Interviewer: The target is a bacterial regulatory protein: MTIYYVYTTLYCMSPKKKLERTIYNRIRVLRTERDMSRAQLAELVDVNPQTIGALERGDHSPSLDLALRICDVFNLPIEAIFSRIPFTPLTAASLTQGA

The starting antibody Fv, numbered sequentially along each chain: VH: DVQLQESGPGLVKPSQSLSLTCTVTGYSISSVVLWNWIRQFPGNELEWMGYILNGRIIKYNPSLKSRISITRDTSKNQFFLQLNPVTTEDTATYYCARGLLKTFLFDYWGQGTLVTVSA VL: DIKMTQSPSLMSASPGEKVTMTCSASSSVDFFYWYQQKPRSSPKPWIYLASNLASGVPARFSGSGSGTSYSLTISSMEAEDAATYYCQQLKDRLFTFGAGTKLEIK

Designer: Every structure here, and every gain, loss or tie, is computed rather than measured.

Interviewer: Do VH L53S and VH F104G together help or hurt?

Designer: They are predicted to hurt against the reference, our best design so far. F104 in CDR-H3 rests on target Q40, E43 and L44, while L53 in CDR-H2 grazes target L44 and V73. Both edits remove hydrophobic bulk, a possible cost, but the variant has no reliable pose.

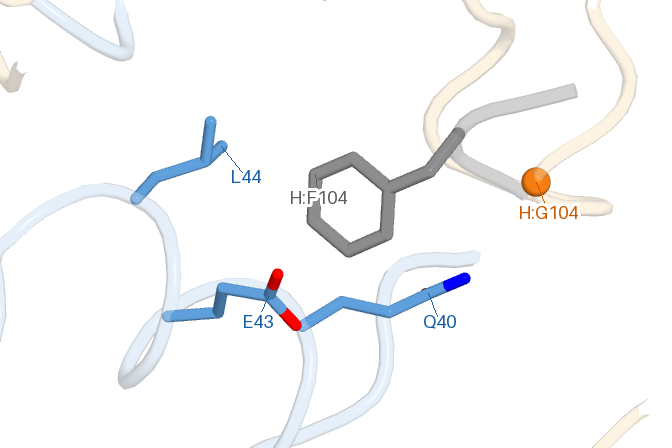
VH F104G by target Q40, E43 and L44, with old side chains gray, new ones orange and target residues blue. Only one of the repeated predictions is pictured each time, with dashes for its possible hydrogen bonds; the discussion ignores those that don't recur across predictions.

Interviewer: Would VH L53Y with VL K91R make the binder better?

Designer: Probably not; it looks unchanged. L53 is peripheral, and K91 in CDR-L3 only brushes target E43. Arginine keeps the charge, though the new contacts are uncertain.

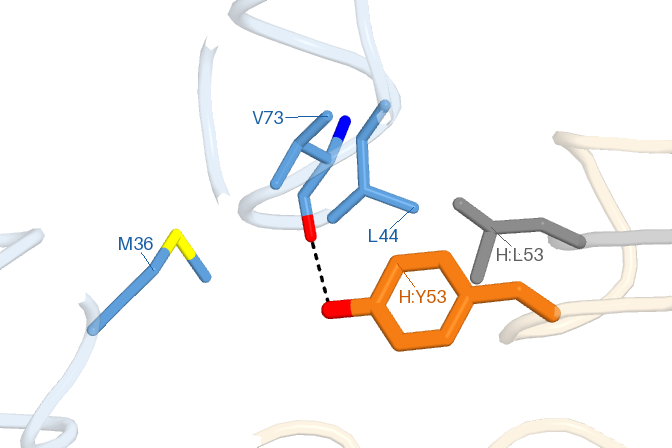
VH L53Y by target M36, L44 and V73.

Interviewer: Categorise VH G99A with VL F31Y: affinity-enhancing, affinity-reducing or affinity-neutral.

Designer: Affinity-reducing, by prediction. G99 in CDR-H3 has no stable contact, whereas F31 in CDR-L1 lies against target A39 and Q40. An added hydroxyl may fit poorly there, but no dependable pose confirms that.

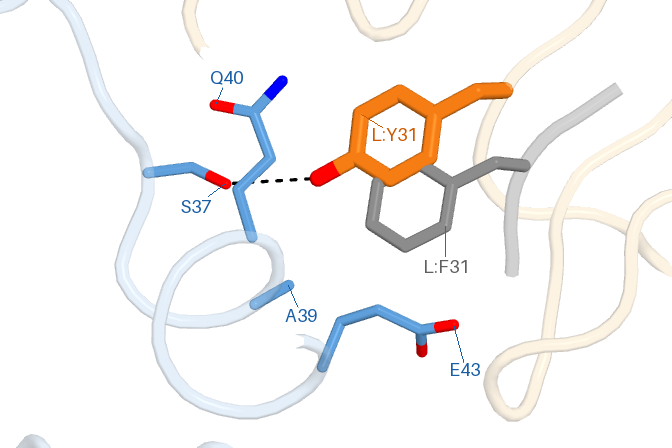
VL F31Y by target S37, A39, Q40 and E43.

Interviewer: Do VH R56K and VH T103H help or hurt?

Designer: Neither, in the model. In CDR-H2, lysine still leans on target D72 but loses arginine's salt bridge. Histidine in CDR-H3 skims target Q40, as threonine does. VH V32 leaves target N75, while new CDR-H2 contacts with target L44 and V73 may compensate.

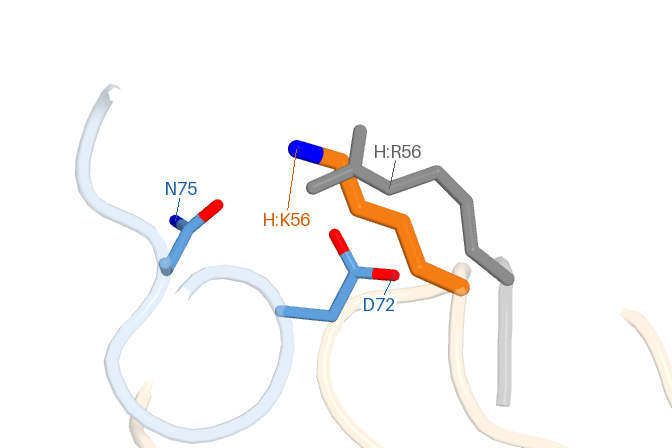
VH R56K by target D72 and N75.

Interviewer: Would VH T103S with VL D30S improve the binder?

Designer: Probably, yes, and this becomes the reference. D30 in CDR-L1 sits near target E43, acid beside acid; serine is neutral and makes no lasting contact. Position 103 still grazes target Q40, and VH I57 gains packing on target V73. Relieved repulsion is plausible, though the edits aren't separated.

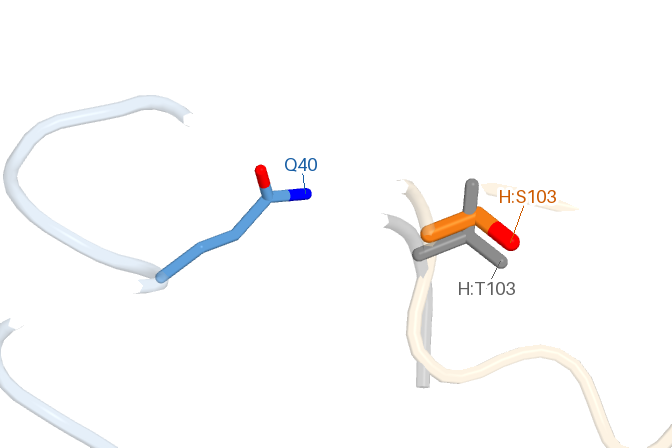
VH T103S by target Q40.

Interviewer: How would you categorise VH V32W with VH N54Y?

Designer: Affinity-neutral, as computed. Tryptophan in CDR-H1 trades target N75 for packing on target R34 and M36 and a hydrogen bond to the V73 backbone. Tyrosine in CDR-H2 still touches target N75 but loses asparagine's hydrogen bonds to it and the D72 backbone. VH L101 also leaves target M36, so gains and losses may cancel.

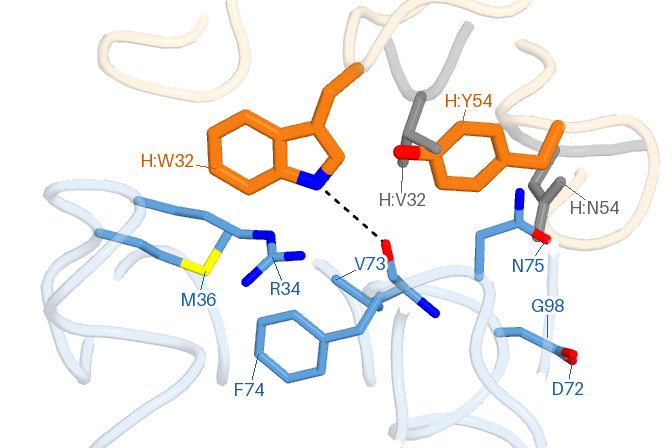
VH V32W and N54Y by target R34, M36, D72, V73, F74, N75 and G98.

Interviewer: Do VH L34I and VH K59M help or hurt?

Designer: Neither, it is predicted. Either side chain at 34, in CDR-H1, just reaches target L44. K59 in CDR-H2 only brushes target L44 and D46 in this reference, so methionine, which loses touch, may give up little.

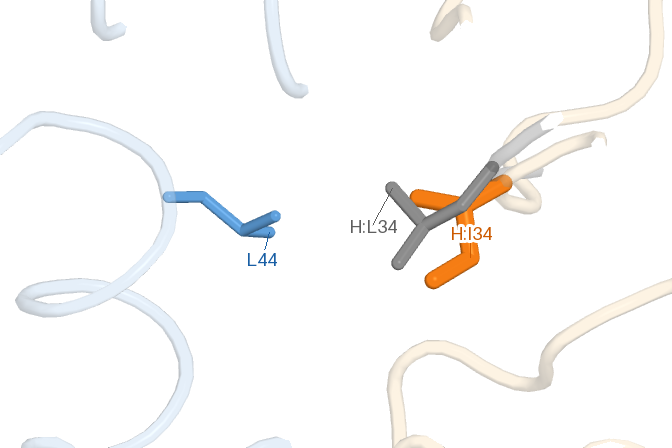
VH L34I by target L44.

Interviewer: Would VH S103T with VL L90Y be an improvement?

Designer: Probably not; it looks worse. One edit restores the threonine near target Q40. The other puts a large ring where L90, in CDR-L3, meets target E43. Crowding is conceivable, but the pose is unresolved.

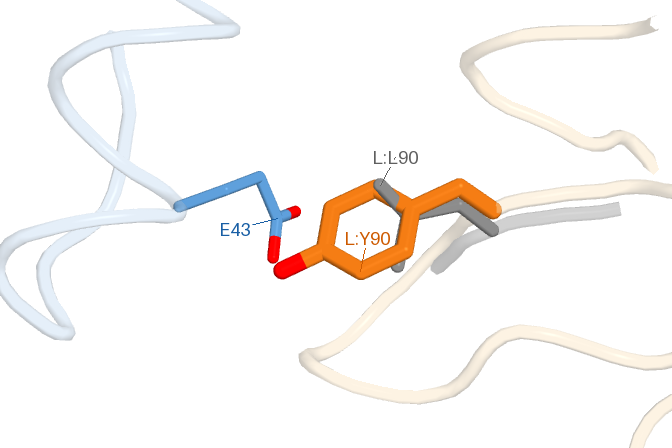
VL L90Y by target E43.

Interviewer: Categorise VH V32T with VH L101G.

Designer: Predicted affinity-neutral. Glycine gives up the CDR-H3 leucine's packing on target M36 and L44, retaining only a light touch on M36. Threonine moves from target N75 to V73, packing there and hydrogen-bonding to its backbone. VH L53 picks up target L44, perhaps offsetting the loss.

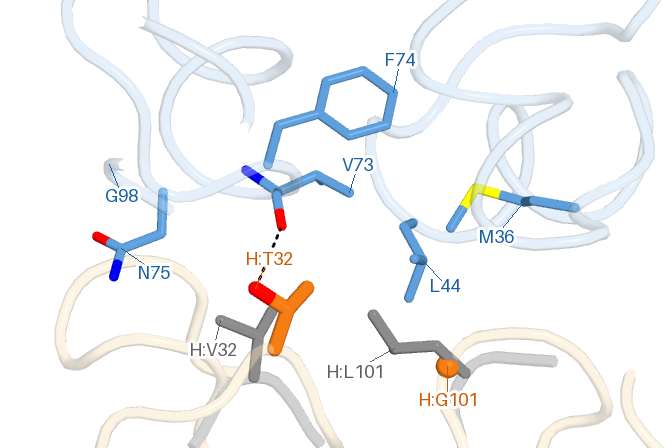
VH V32T and L101G by target M36, L44, V73, F74, N75 and G98.

Interviewer: Do VH K59M and VH K102S help or hurt?

Designer: They hurt badly in the prediction, leaving no trustworthy pose. K102 in CDR-H3 lies along target D35, and its backbone hydrogen-bonds to target Q40. Since K59M is tolerated alongside L34I, suspicion falls on the short serine, or on losing two positive charges against an acidic surface.

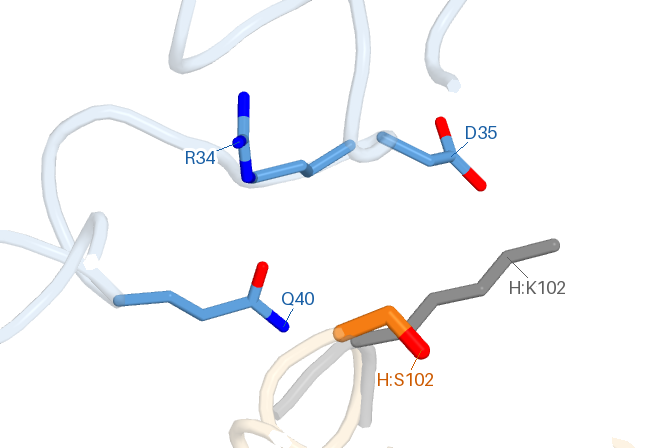
VH K102S by target R34, D35 and Q40.

Interviewer: Would VH R56K with VL F31H make it better?

Designer: Probably not; it looks worse, and its placement is uncertain. R56K appears earlier in a neutral pair, so I suspect the smaller, more polar histidine replaces phenylalanine poorly against target A39 and Q40.

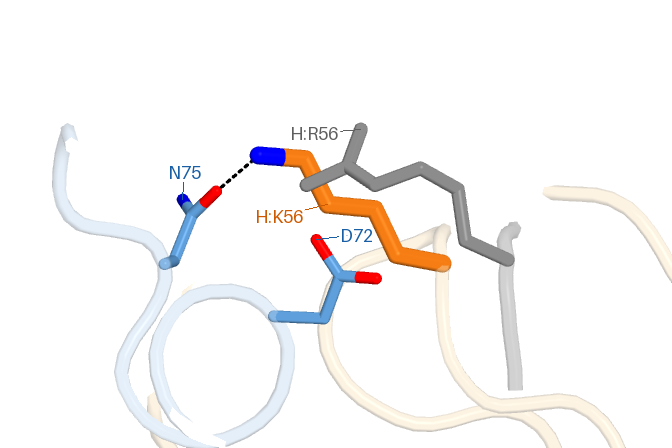
VH R56K by target D72 and N75.

Interviewer: Which category fits VH L53K with VH K102Y?

Designer: Affinity-neutral in the model, with a shifted pose. Lysine at 53 grazes target R69 instead of L44 and V73, and tyrosine at 102 leaves target D35 and Q40 for V73. VH V32 and N54 lose contacts, while VH L101 reaches target D72 and VL S30 hydrogen-bonds to target Q40 and E43. Apparently K102 is replaceable in another arrangement.

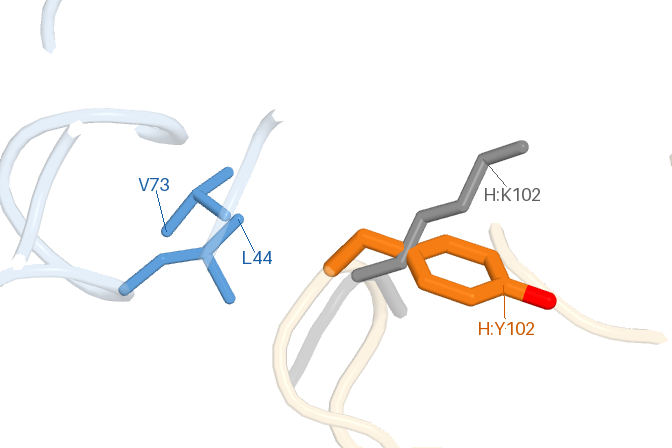
VH K102Y by target L44 and V73, with the old binder laid onto the new pose.

Interviewer: Do VH R56Y and VH K59F help or hurt?

Designer: They are expected to hurt greatly. Neutral rings replace two CDR-H2 cations, one paired with target D72 and one near target D46. Lost charge or added bulk could be responsible; there is no credible pose to tell from.

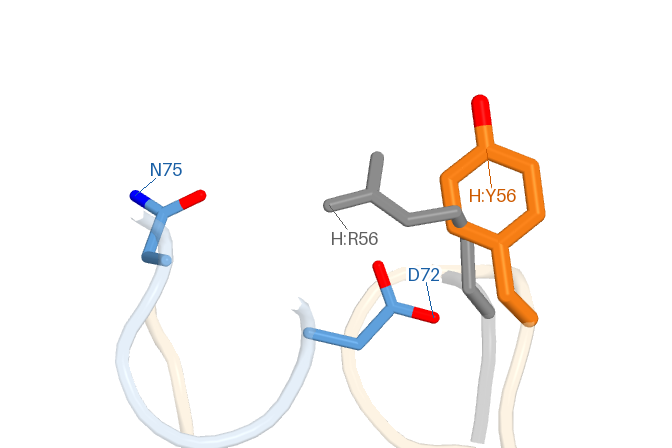
VH R56Y by target D72 and N75.

Interviewer: Would VL F31L with VL L90I make the binder better?

Designer: Probably not; it looks far worse, with no settled pose. Both stay hydrophobic, but one loses the flat ring against target A39 and Q40, and the other moves a branch beside target E43. Shape may matter here, and every variant altering F31 falls behind.

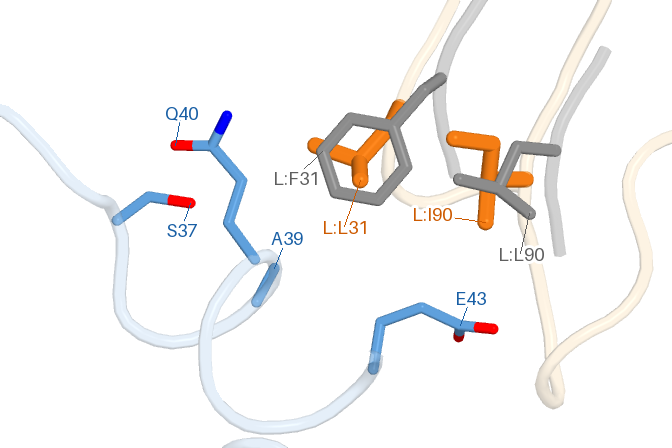
VL F31L and L90I by target S37, A39, Q40 and E43.

Interviewer: Categorise VH V32S with VL D92N.

Designer: Predicted affinity-enhancing, so this is the new reference. Serine only skims target V73 and N75, where valine packs on N75. In CDR-L3, asparagine brushes target E43 as aspartate does, but without the negative charge. Easing repulsion again seems plausible, though neither edit is isolated.

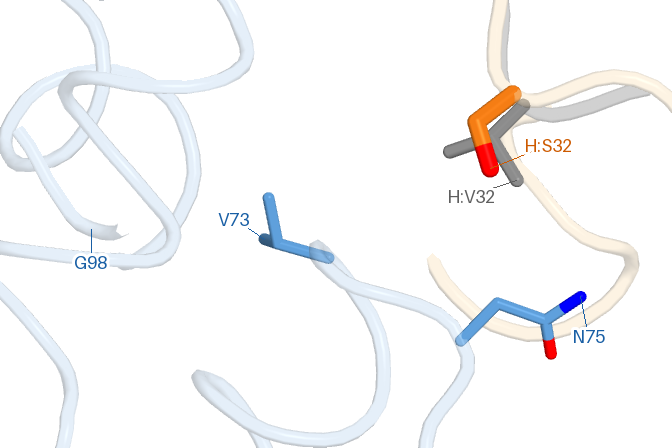
VH V32S by target V73, N75 and G98.

Interviewer: Do VH F104E and VL L90M help or hurt?

Designer: Neither, computationally. Glutamate retains just a slight contact with target Q40 from phenylalanine's three-residue patch, and methionine leaves target E43. Neighbouring contacts fade too, while VH S32 hydrogen-bonds to the target F74 backbone and VH N54 to target N75. That may compensate, but the contacts don't explain why another acid near target E43 is tolerated.

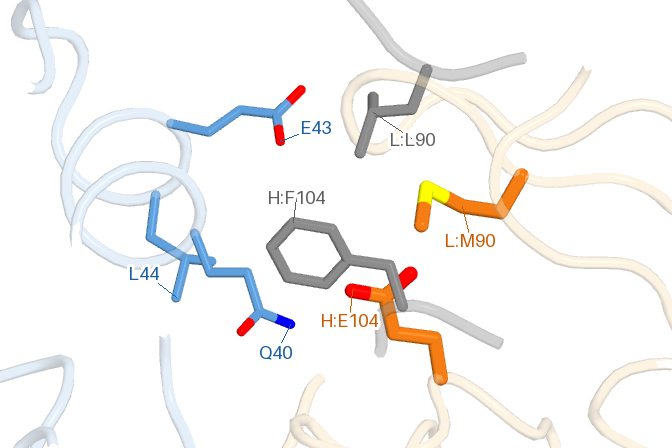
VH F104E and VL L90M by target Q40, E43 and L44.

Interviewer: Would VH G99A with VL L94Q make the binder better?

Designer: Probably, yes, and both edits are kept. Neither position, in CDR-H3 or CDR-L3, holds a contact before or after, so any effect is presumably indirect. G99A also appears in the losing variant with F31Y, which points toward that tyrosine or the different background.

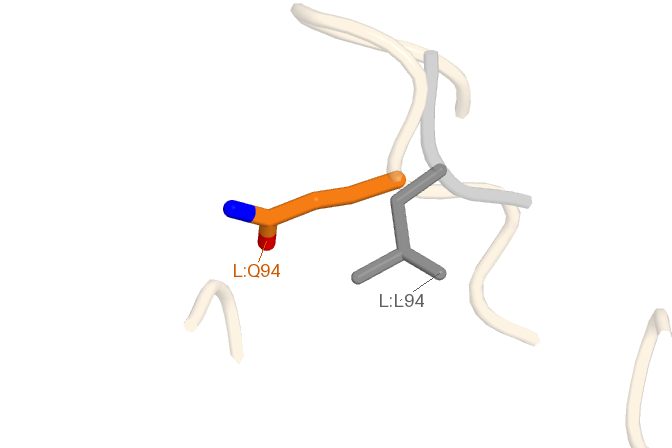
VL L94Q, with no target residue close enough to draw.

Interviewer: Which design is best overall?

Designer: This last one, carrying VH V32S, G99A and T103S with VL D30S, D92N and L94Q: VH: DVQLQESGPGLVKPSQSLSLTCTVTGYSISSSVLWNWIRQFPGNELEWMGYILNGRIIKYNPSLKSRISITRDTSKNQFFLQLNPVTTEDTATYYCARALLKSFLFDYWGQGTLVTVSA VL: DIKMTQSPSLMSASPGEKVTMTCSASSSVSFFYWYQQKPRSSPKPWIYLASNLASGVPARFSGSGSGTSYSLTISSMEAEDAATYYCQQLKNRQFTFGAGTKLEIK

It is predicted to be far better than the start, with moderate confidence in its interface.

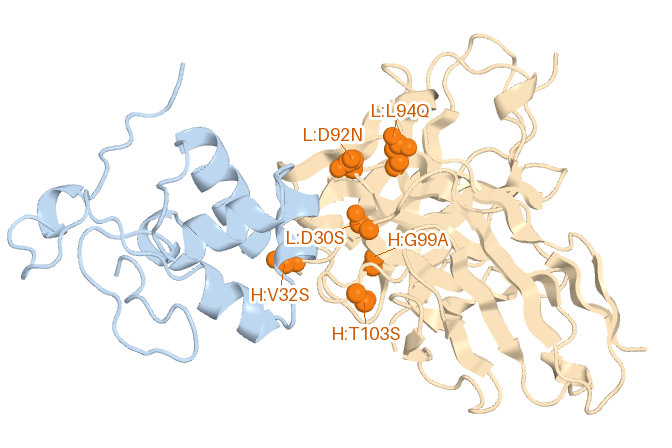
The final complex, with the target pale blue, the binder pale orange and changed side chains as orange spheres.

Interviewer: What does this target want from a binder?

Designer: The predictions favor positive charges facing its acids: VH R56 at target D72, and VH K59 and VL R93 at target D46. VH K102 lies along target D35, and VH N54 hydrogen-bonds to the target D72 and V73 backbones.

Hydrophobic side chains supply the packing: VH L53 and I57 around target V73, VH L101 on M36, VH F104 across Q40, E43 and L44, VL L90 on E43, and VL F31 on A39 and Q40. Several tolerate some replacement, but F31 looks best left alone.

Near target E43, the predictions favor neutral polar residues over aspartate at VL 30 and 92. They disfavor paired aromatics at VH 56 and 59, stripping both VH 59 and 102 of charge, and shrinking VH 53 and 104 together. Since all edits come in pairs, each single-position preference remains an inference.